Shaping a minibinder against a Rhizobium ArsR family regulator

The target is an ArsR family transcriptional regulator from Rhizobium, possibly a single domain of the full protein. Its sequence is: MPDQATVDRFRVHDAAHYLRNMSHQTRLRIVCVLAGGERSVGELQDALDMPQAAVSQQLAKLRSGGIVTERRTGRQVYYRVIHSETIDLLQMLSGMFPAGDRGRS

The site is mostly helical, combining a stretch near the N terminus, interrupted by a short loop, with a stretch near the C terminus. The 87-residue binder faces it with two helices and the acidic loop between them, and starts as: LPIFSDEEFQEIAKRIAEEILKLDDDDDDDDEFKINLAIALFLGIFKYRAKKMLENGASEEIAKEQEEYGKKAGKRLEELLKEAKKQ

Predicted complex (target, then binder):
């Protein structure tokens, strides 16, 4: 039935897609840095100690997954988290698991 | 925010496990890290939903029940992901 399938798959599909994108060490680290404010690729390279190609590859996956977006100003490109809900979720998880993997380096 | 039955939460866990097992394998993450992270995020999503339900006027009973169903679904997600890893 369309209504039952739409309800289940719409929410489940969205949640699964989000979890798939976020369940990655490098992508999660990028999103955590961006939760503190928008950053350029160079700033992400410095914050994460990663080469440009690696950061750009993961940003492309986060962008296509609808988690981050870019904004151009002059010659600079900055990335930010699209939804404040993502930031809220990360903060909530940090508070729930203060000694958890997300709070340890 | 929709209210899900216990059965719907179990189906949610099953479908999420299926999508997670399709994660790309092109990087350095070990499977245990990915599984633990997915479980933590899954639980966080349903705790966040419970918080939003209260904000939107749902009773504390309904929000708590939904969170408890989410916890049960999280155990199901963990089982499914760990079984697949044994393969």
């Amino acid at each position: 039935m369309p209504d039952q399938a739409t309800v289940d798959r719409f929410r489940v599909h969205d949640a699964a897609h989000y979890l798939r994108n976020m369940s990655h060490q490098t992508r999660l680290r990028i999103v955590c840095v961006l939760a503190g404010g928008e950053r350029s690729v160079g700033e992400l390279q410095d914050a994460l100690d990663m080469p440009q190609a690696a950061v750009s590859q993961q940003l492309a996956k986060l962008r296509s997954g609808g988690i981050v977006t870019e904004r151009r100003t002059g010659r600079q490109v900055y990335y930010r988290v699209i939804h404040s809900e993502t930031i809220d979720l990360l903060q909530m998880l940090s508070g729930m698991f203060p000694a958890g993997d997300r709070g340890r380096s | 925010l929709p209210i899900f039955s216990d059965e719907e939460f179990q189906e949610i866990a099953k479908r999420i496990a299926e999508e997670i097992l399709k994660l790309d394998d092109d990087d350095d993450d070990d499977d245990e890290f990915k599984i633990n992270l997915a479980i933590a995020l899954f639980l966080g999503i349903f705790k966040y939903r419970a918080k939003k339900m209260l904000e939107n006027g749902a009773s504390e009973e309904i929000a708590k029940e939904q969170e408890e169903y989410g916890k049960k679904a999280g155990k199901r997600l963990e089982e499914l992901l760990k079984e697949a890893k044994k393969q």

All structures and binding changes here are computed predictions, not laboratory measurements. Each design is made from, and compared with, the best one so far, called the reference.

The first design, P2Q+E19F, is predicted to weaken the interface greatly. In the reference, binder P2 only grazes target R11, while binder E19, in the first helix, rests on target A16. The variant cannot be placed reliably on the target, so its contacts cannot tell us which replacement does the harm.

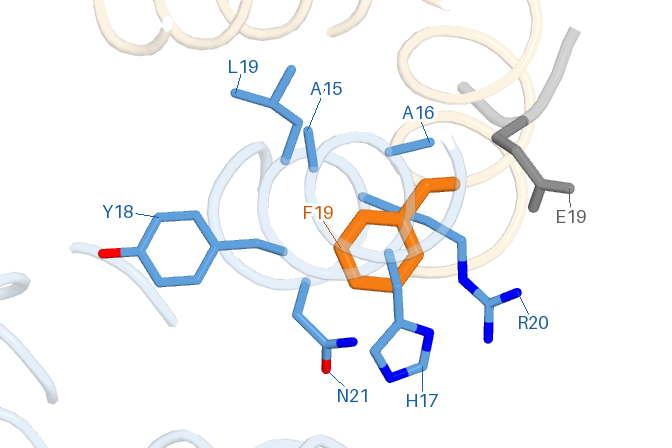
E19F overlaid on the earlier pose near target A16, L19 and R20, with the old side chain gray, the new one orange and target residues blue. In every panel, a dashed line is a polar contact in that particular model; only those that persist from model to model count as bonds in the text.

Given L23E+Y48H, the binder is expected to bind less well. In its loop, E23 trades leucine's packing on target R20 for a backbone hydrogen bond, and contacts with target H24 disappear. In its second helix, Y48 spans target E85, D88 and M92, whereas histidine reaches only D88. These losses may outweigh a new salt bridge from binder E19 to target R20.

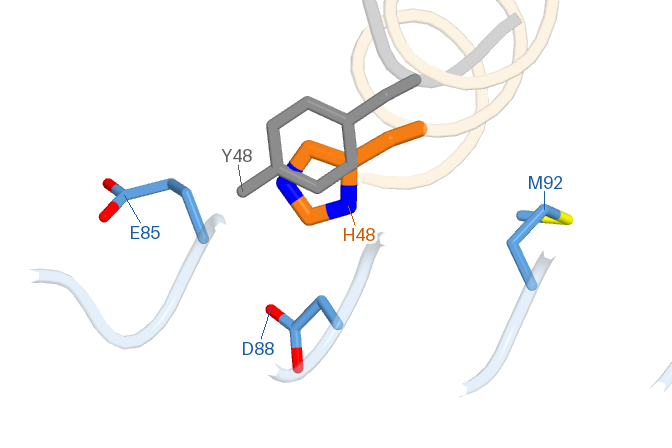
Y48H beside target E85, D88 and M92.

What I20L does to predicted binding is improve it. Isoleucine at this first-helix position makes no lasting contact, but leucine packs against target L19 and R20. The two are the same size, so moving the branch farther from the backbone probably gives a better fit. This design becomes the reference.

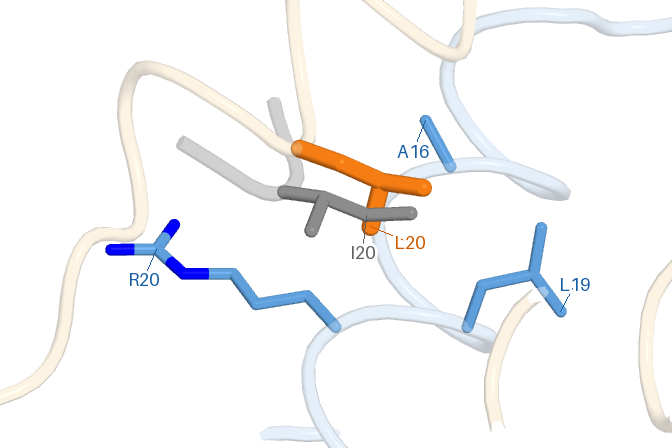
I20L beside target A16, L19 and R20.

The model says F4Y+I16V+D29Q+K47G weakens the interface. Binder Y4 keeps target F10 but loses T6, binder V16 only brushes target V12, and binder Q29 exchanges a hydrogen bond to the target Q25 backbone for packing on H24. Glycine removes the long side chain that lay across target M92 and M96, and may also loosen the second helix. The loss cannot be assigned to one replacement.

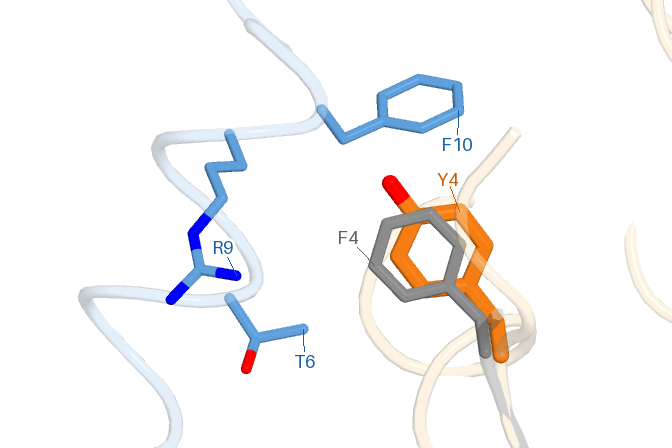
F4Y beside target T6, R9 and F10.

With L41R, the binder is expected to bind far worse. Binder L41 projects from the second helix onto target L19, M22 and L93, and the arginine variant has no dependable binding position. A charge is probably too costly to bury among these hydrophobic side chains.

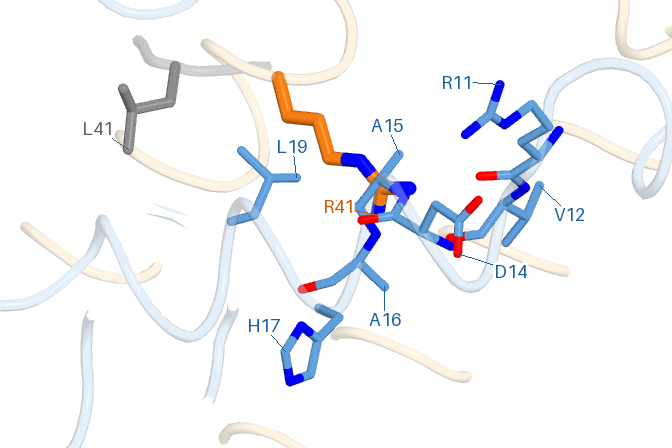
L41R overlaid on the earlier pose, with target V12, A15, A16 and L19.

The computed effect of I16F+L43Y is a large reduction in binding. In the reference, binder I16 sits against target V12, and binder L43 just reaches target M96. Larger aromatic rings may crowd the interface or the binder's own core, but there is no trustworthy complex in which to check.

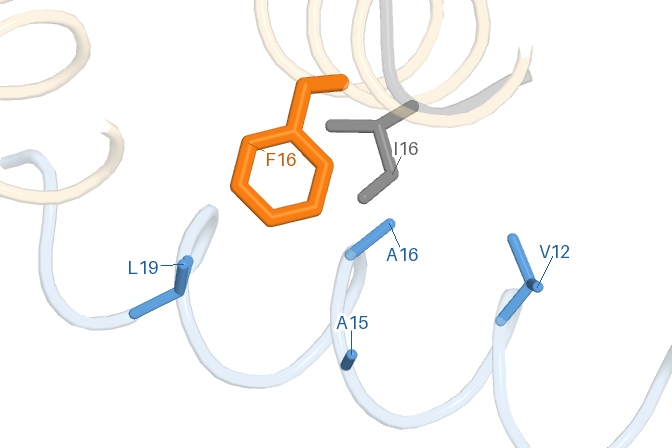
I16F beside target V12, A15, A16 and L19.

According to the model, D27T leaves the interface about as strong as before. Binder D27, in the loop, packs against target H24 and hydrogen bonds to it, while threonine hardly reaches it. That bond therefore seems dispensable. The reference stays.

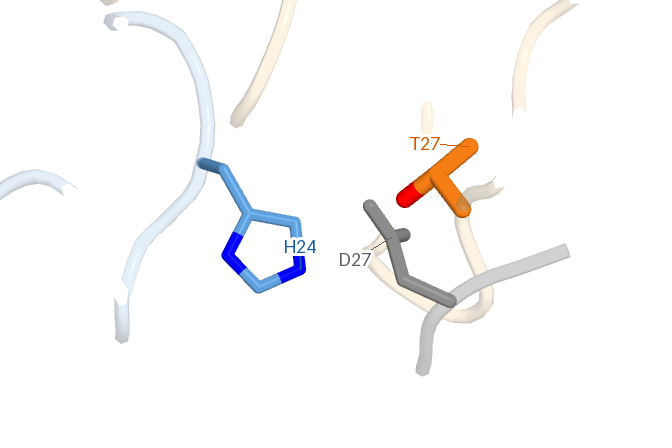
D27T beside target H24.

If given P2W+L23W+A38E+I45A, the binder is predicted to bind much as before. Binder W2 settles on target R9, binder W23 adds target H17 to the existing R20 contact, and binder E38 forms a salt bridge with that arginine. However, binder A45 surrenders most of isoleucine's packing on target L19 and L89. Gains and losses may cancel, and none of these replacements is kept.

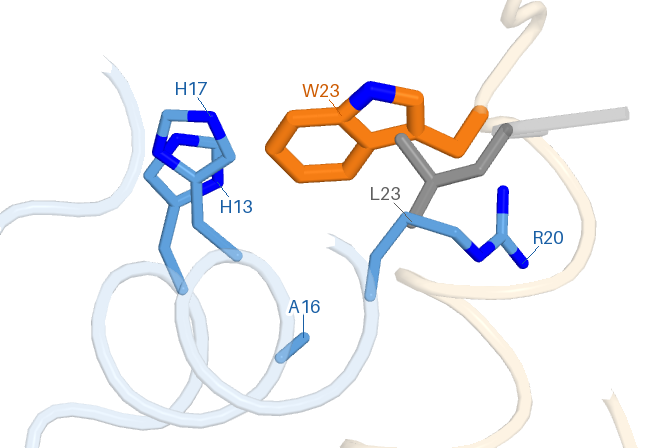
L23W beside target H13, A16, H17 and R20.

F4Y alone does essentially nothing to predicted binding. Phenylalanine, near the binder's N terminus, lies on target T6 and F10, while tyrosine holds no steady contact here. This packing seems to matter little, suggesting that the earlier loss involving F4Y came from its companions. The reference keeps F4.

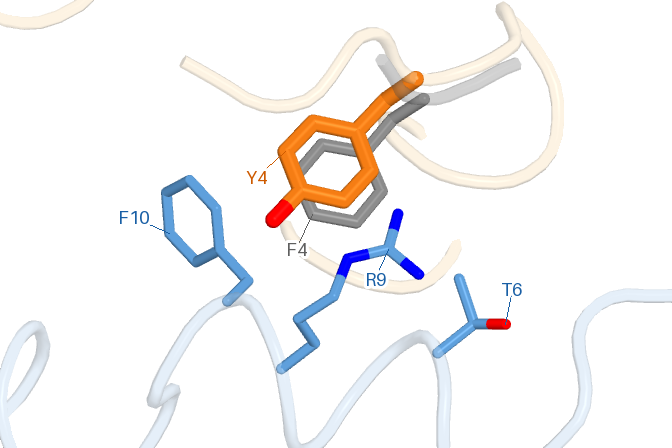
F4Y with target T6, R9 and F10.

The model finds that D25E+D27G+F33M+N36D leaves interface strength about the same. Binder M33 lies against target Q25 as phenylalanine did, binder E25 skims target R20, and position 36 still has no stable partner. Binder G27 loses target H24, again suggesting that this contact is optional. The design is set aside.

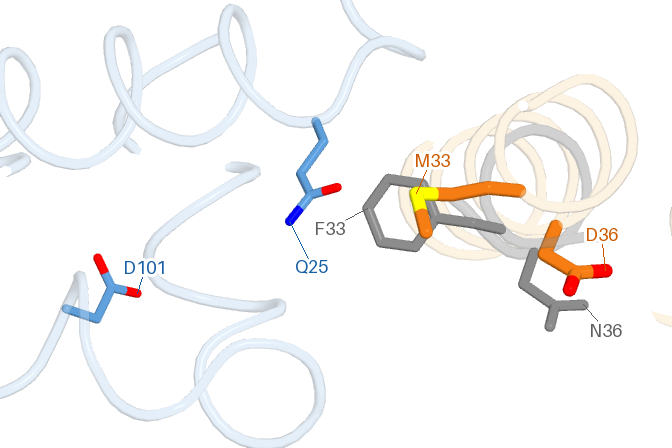
F33M+N36D with target Q25 and D101.

Given D24P+I45M, the binder is expected to bind better. Binder D24 has no steady contact, whereas the P24 backbone hydrogen bonds to target R20, as does that of binder L20 now. Binder M45 retains isoleucine's contacts with target L19 and L89. Proline may steady the loop and flexible methionine may fit more closely, though their contributions cannot be separated. Both enter the reference.

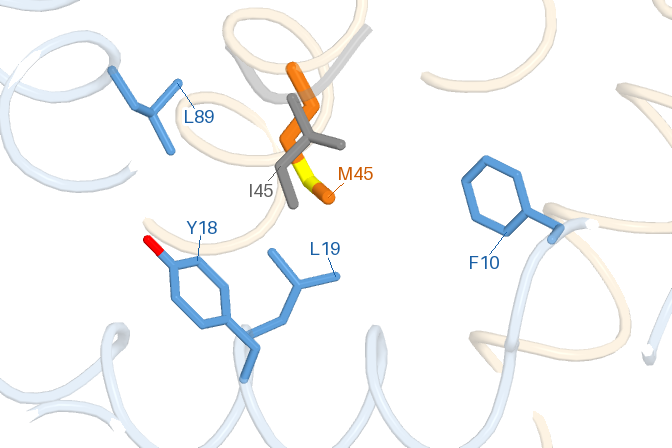
I45M beside target F10, Y18, L19 and L89.

The predicted effect of E8D+I16V is to improve binding. Both replacements shorten first-helix side chains. Binder residue 8 leaves target T6 to pack on V7 and hydrogen bond to the D3 backbone. Binder residue 16 keeps target V12 but releases F10, and binder M45 gains target Y18, perhaps because the helices settle differently. Both are carried forward, although I16V earlier belonged to a losing combination.

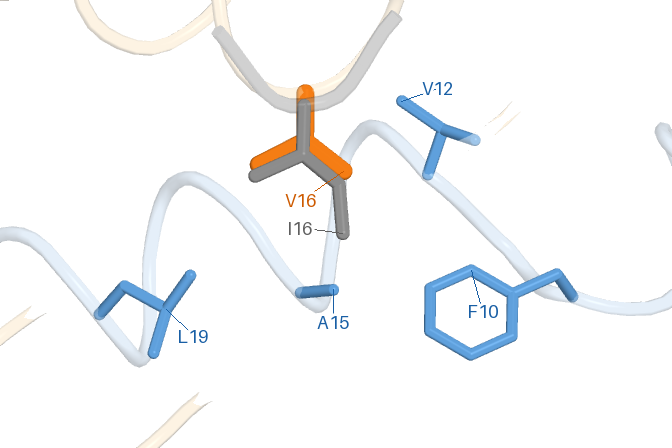
I16V beside target F10, V12, A15 and L19.

The model says L37Y weakens the interface sharply. Leucine, in the binder's second helix, contacts target S23 and L28, but tyrosine keeps only L28. Binder D8 and L23 lose contacts too, suggesting that the ring is too bulky here and shifts the binder.

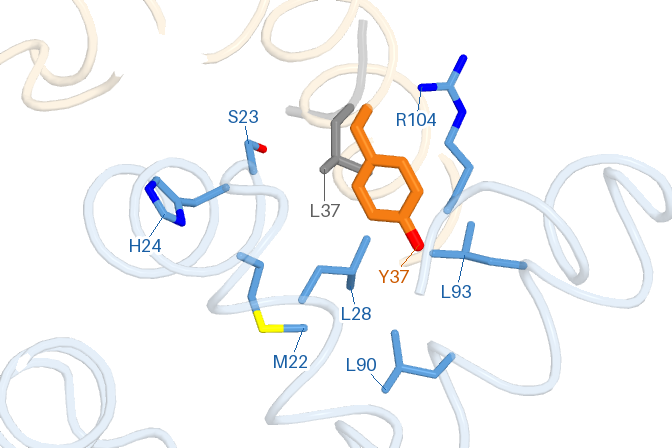
L37Y beside target M22, S23, H24 and L28.

With D8L+L20E+F46Y+Y48F, the binder is predicted to bind far worse, and no reliable complex emerges. The replacements remove the groups through which binder D8 and Y48 can hydrogen bond to target D3 and D88, and add a hydroxyl where binder F46 meets target F10. L20E is a plausible culprit, though not isolated, since it puts a charge where leucine covers target A16, L19 and R20.

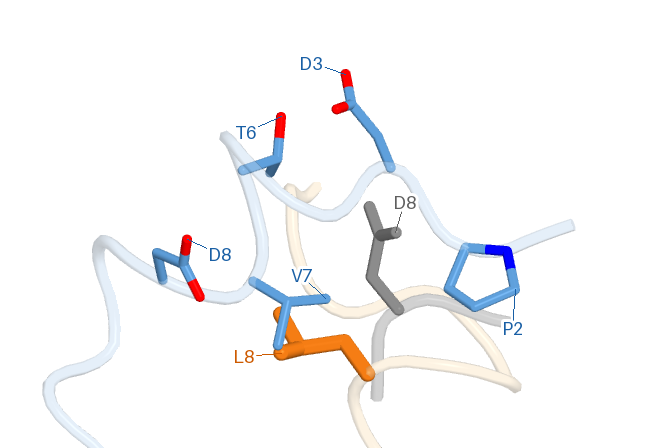
D8L overlaid on the earlier pose near target D3, T6 and V7.

What E7Q+F33Q+M45R+F46M does to modelled binding is reduce it. Binder Q33 adds a hydrogen bond to target Q25, but binder Q7 releases target M1 and P2, and binder M46 releases target F10. Binder R45 loses methionine's packing on target Y18 and L19 and only grazes A15 and L89. That largely nonpolar surface probably suits a charge poorly.

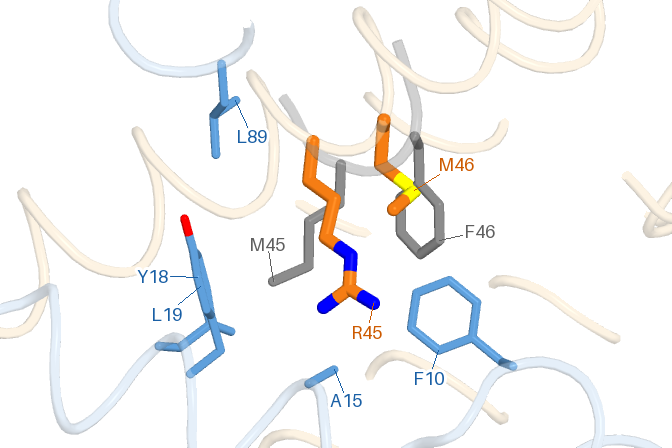
M45R+F46M with target F10, A15, Y18, L19 and L89.

In the model, R15Y+E19A+L23M+F42Y severely weakens the interface. In the reference, binder R15 forms a salt bridge with target D8, hydrogen bonds to Q4 and lies on V7 and V12. Binder E19, L23 and F42 together cover target A16, H17, L19 and R20. Tyrosine cannot replace the salt bridge, but the variant's placement is too uncertain to establish a cause.

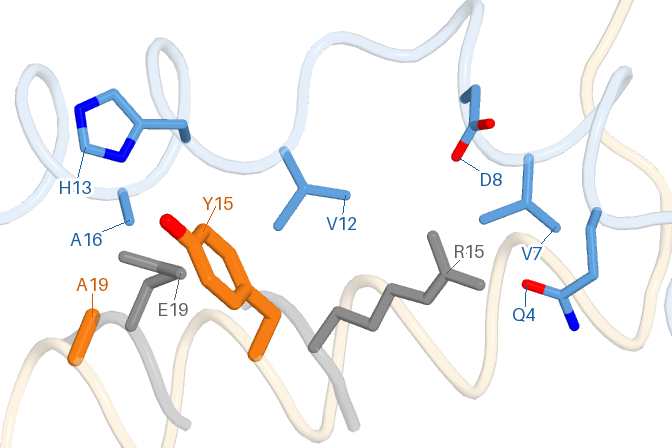
R15Y+E19A overlaid on the earlier pose near target Q4, D8, V12 and A16.

If the binder receives D29Q+A38I+G44A+Y48L, it is expected to bind better. Binder Q29 keeps the hydrogen bond to the target Q25 backbone and adds packing on H24, while binder I38 packs on target S23 in place of a backbone hydrogen bond. Where glycine scarcely reached the target, binder A44 meets target L89, M92 and L93. Binder L48 still covers target D88 and M92, though it loses E85 and the hydrogen bond to D88. Fuller nonpolar packing, with alanine's preference for helices, may explain the gain. All four are kept.

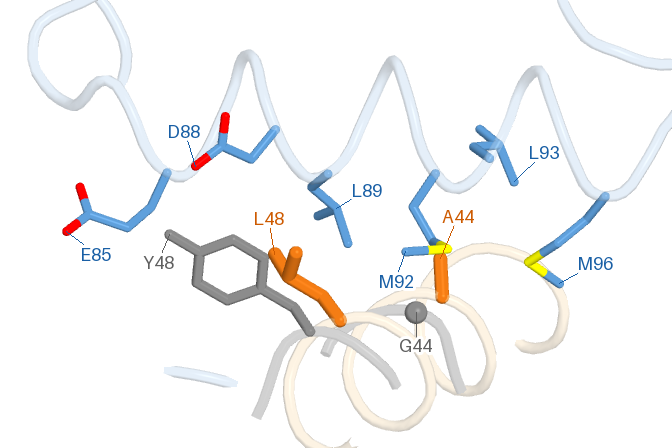
Y48L+G44A beside target D88, L89, M92 and L93.

The computed effect of Q29D+L41A is a steep fall in binding. Binder D29 gives up target H24 but still bonds to the Q25 backbone. Binder L41 packs on target M22 and S23, whereas alanine only brushes L19, L89 and L93. Since earlier references carried D29, the missing leucine bulk is the likelier cause.

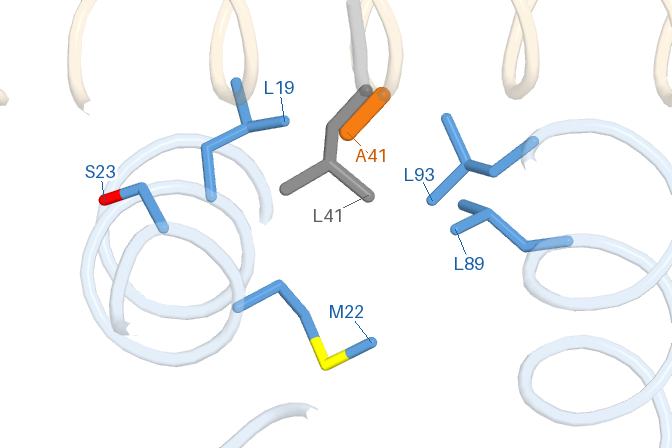
L41A beside target L19, M22, S23, L89 and L93.

The best design overall is E8D+I16V+I20L+D24P+D29Q+A38I+G44A+I45M+Y48L. Its interface is modelled with confidence and predicted to be far better than the starting one. Its sequence is: LPIFSDEDFQEIAKRVAEELLKLPDDDDQDDEFKINLIIALFLAMFKLRAKKMLENGASEEIAKEQEEYGKKAGKRLEELLKEAKKQ

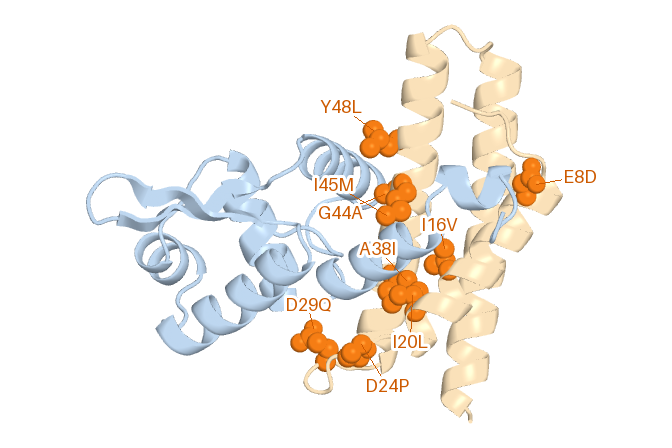
The final complex, with the target pale blue, the binder pale orange and side chains that differ from the start as orange spheres.

Against this target, the predictions favor a closely fitted, nonpolar binder face. The clearest cases are the binder's leucines at 20, against target A16 and R20, at 37, against target S23 and L28, and at 41, against target M22 and S23. With support only from combined replacements, they also favor small V16 against target V12, and I38, A44, M45 and L48 along the second helix, covering target Y18, L19, S23, L89, M92 and L93.

In the binder's loop, the favored design offers polar partners: the P24 backbone and acidic D25 for target R20, acidic D26 for target R27 and K61, and Q29 for target H24 and Q25. Binder positions 4 and 27 appear tolerant. The predictions argue against a bulky ring at binder position 37 and a positive charge at 41 and, less certainly, against shrinking 41 or placing a charge at 20 or 45.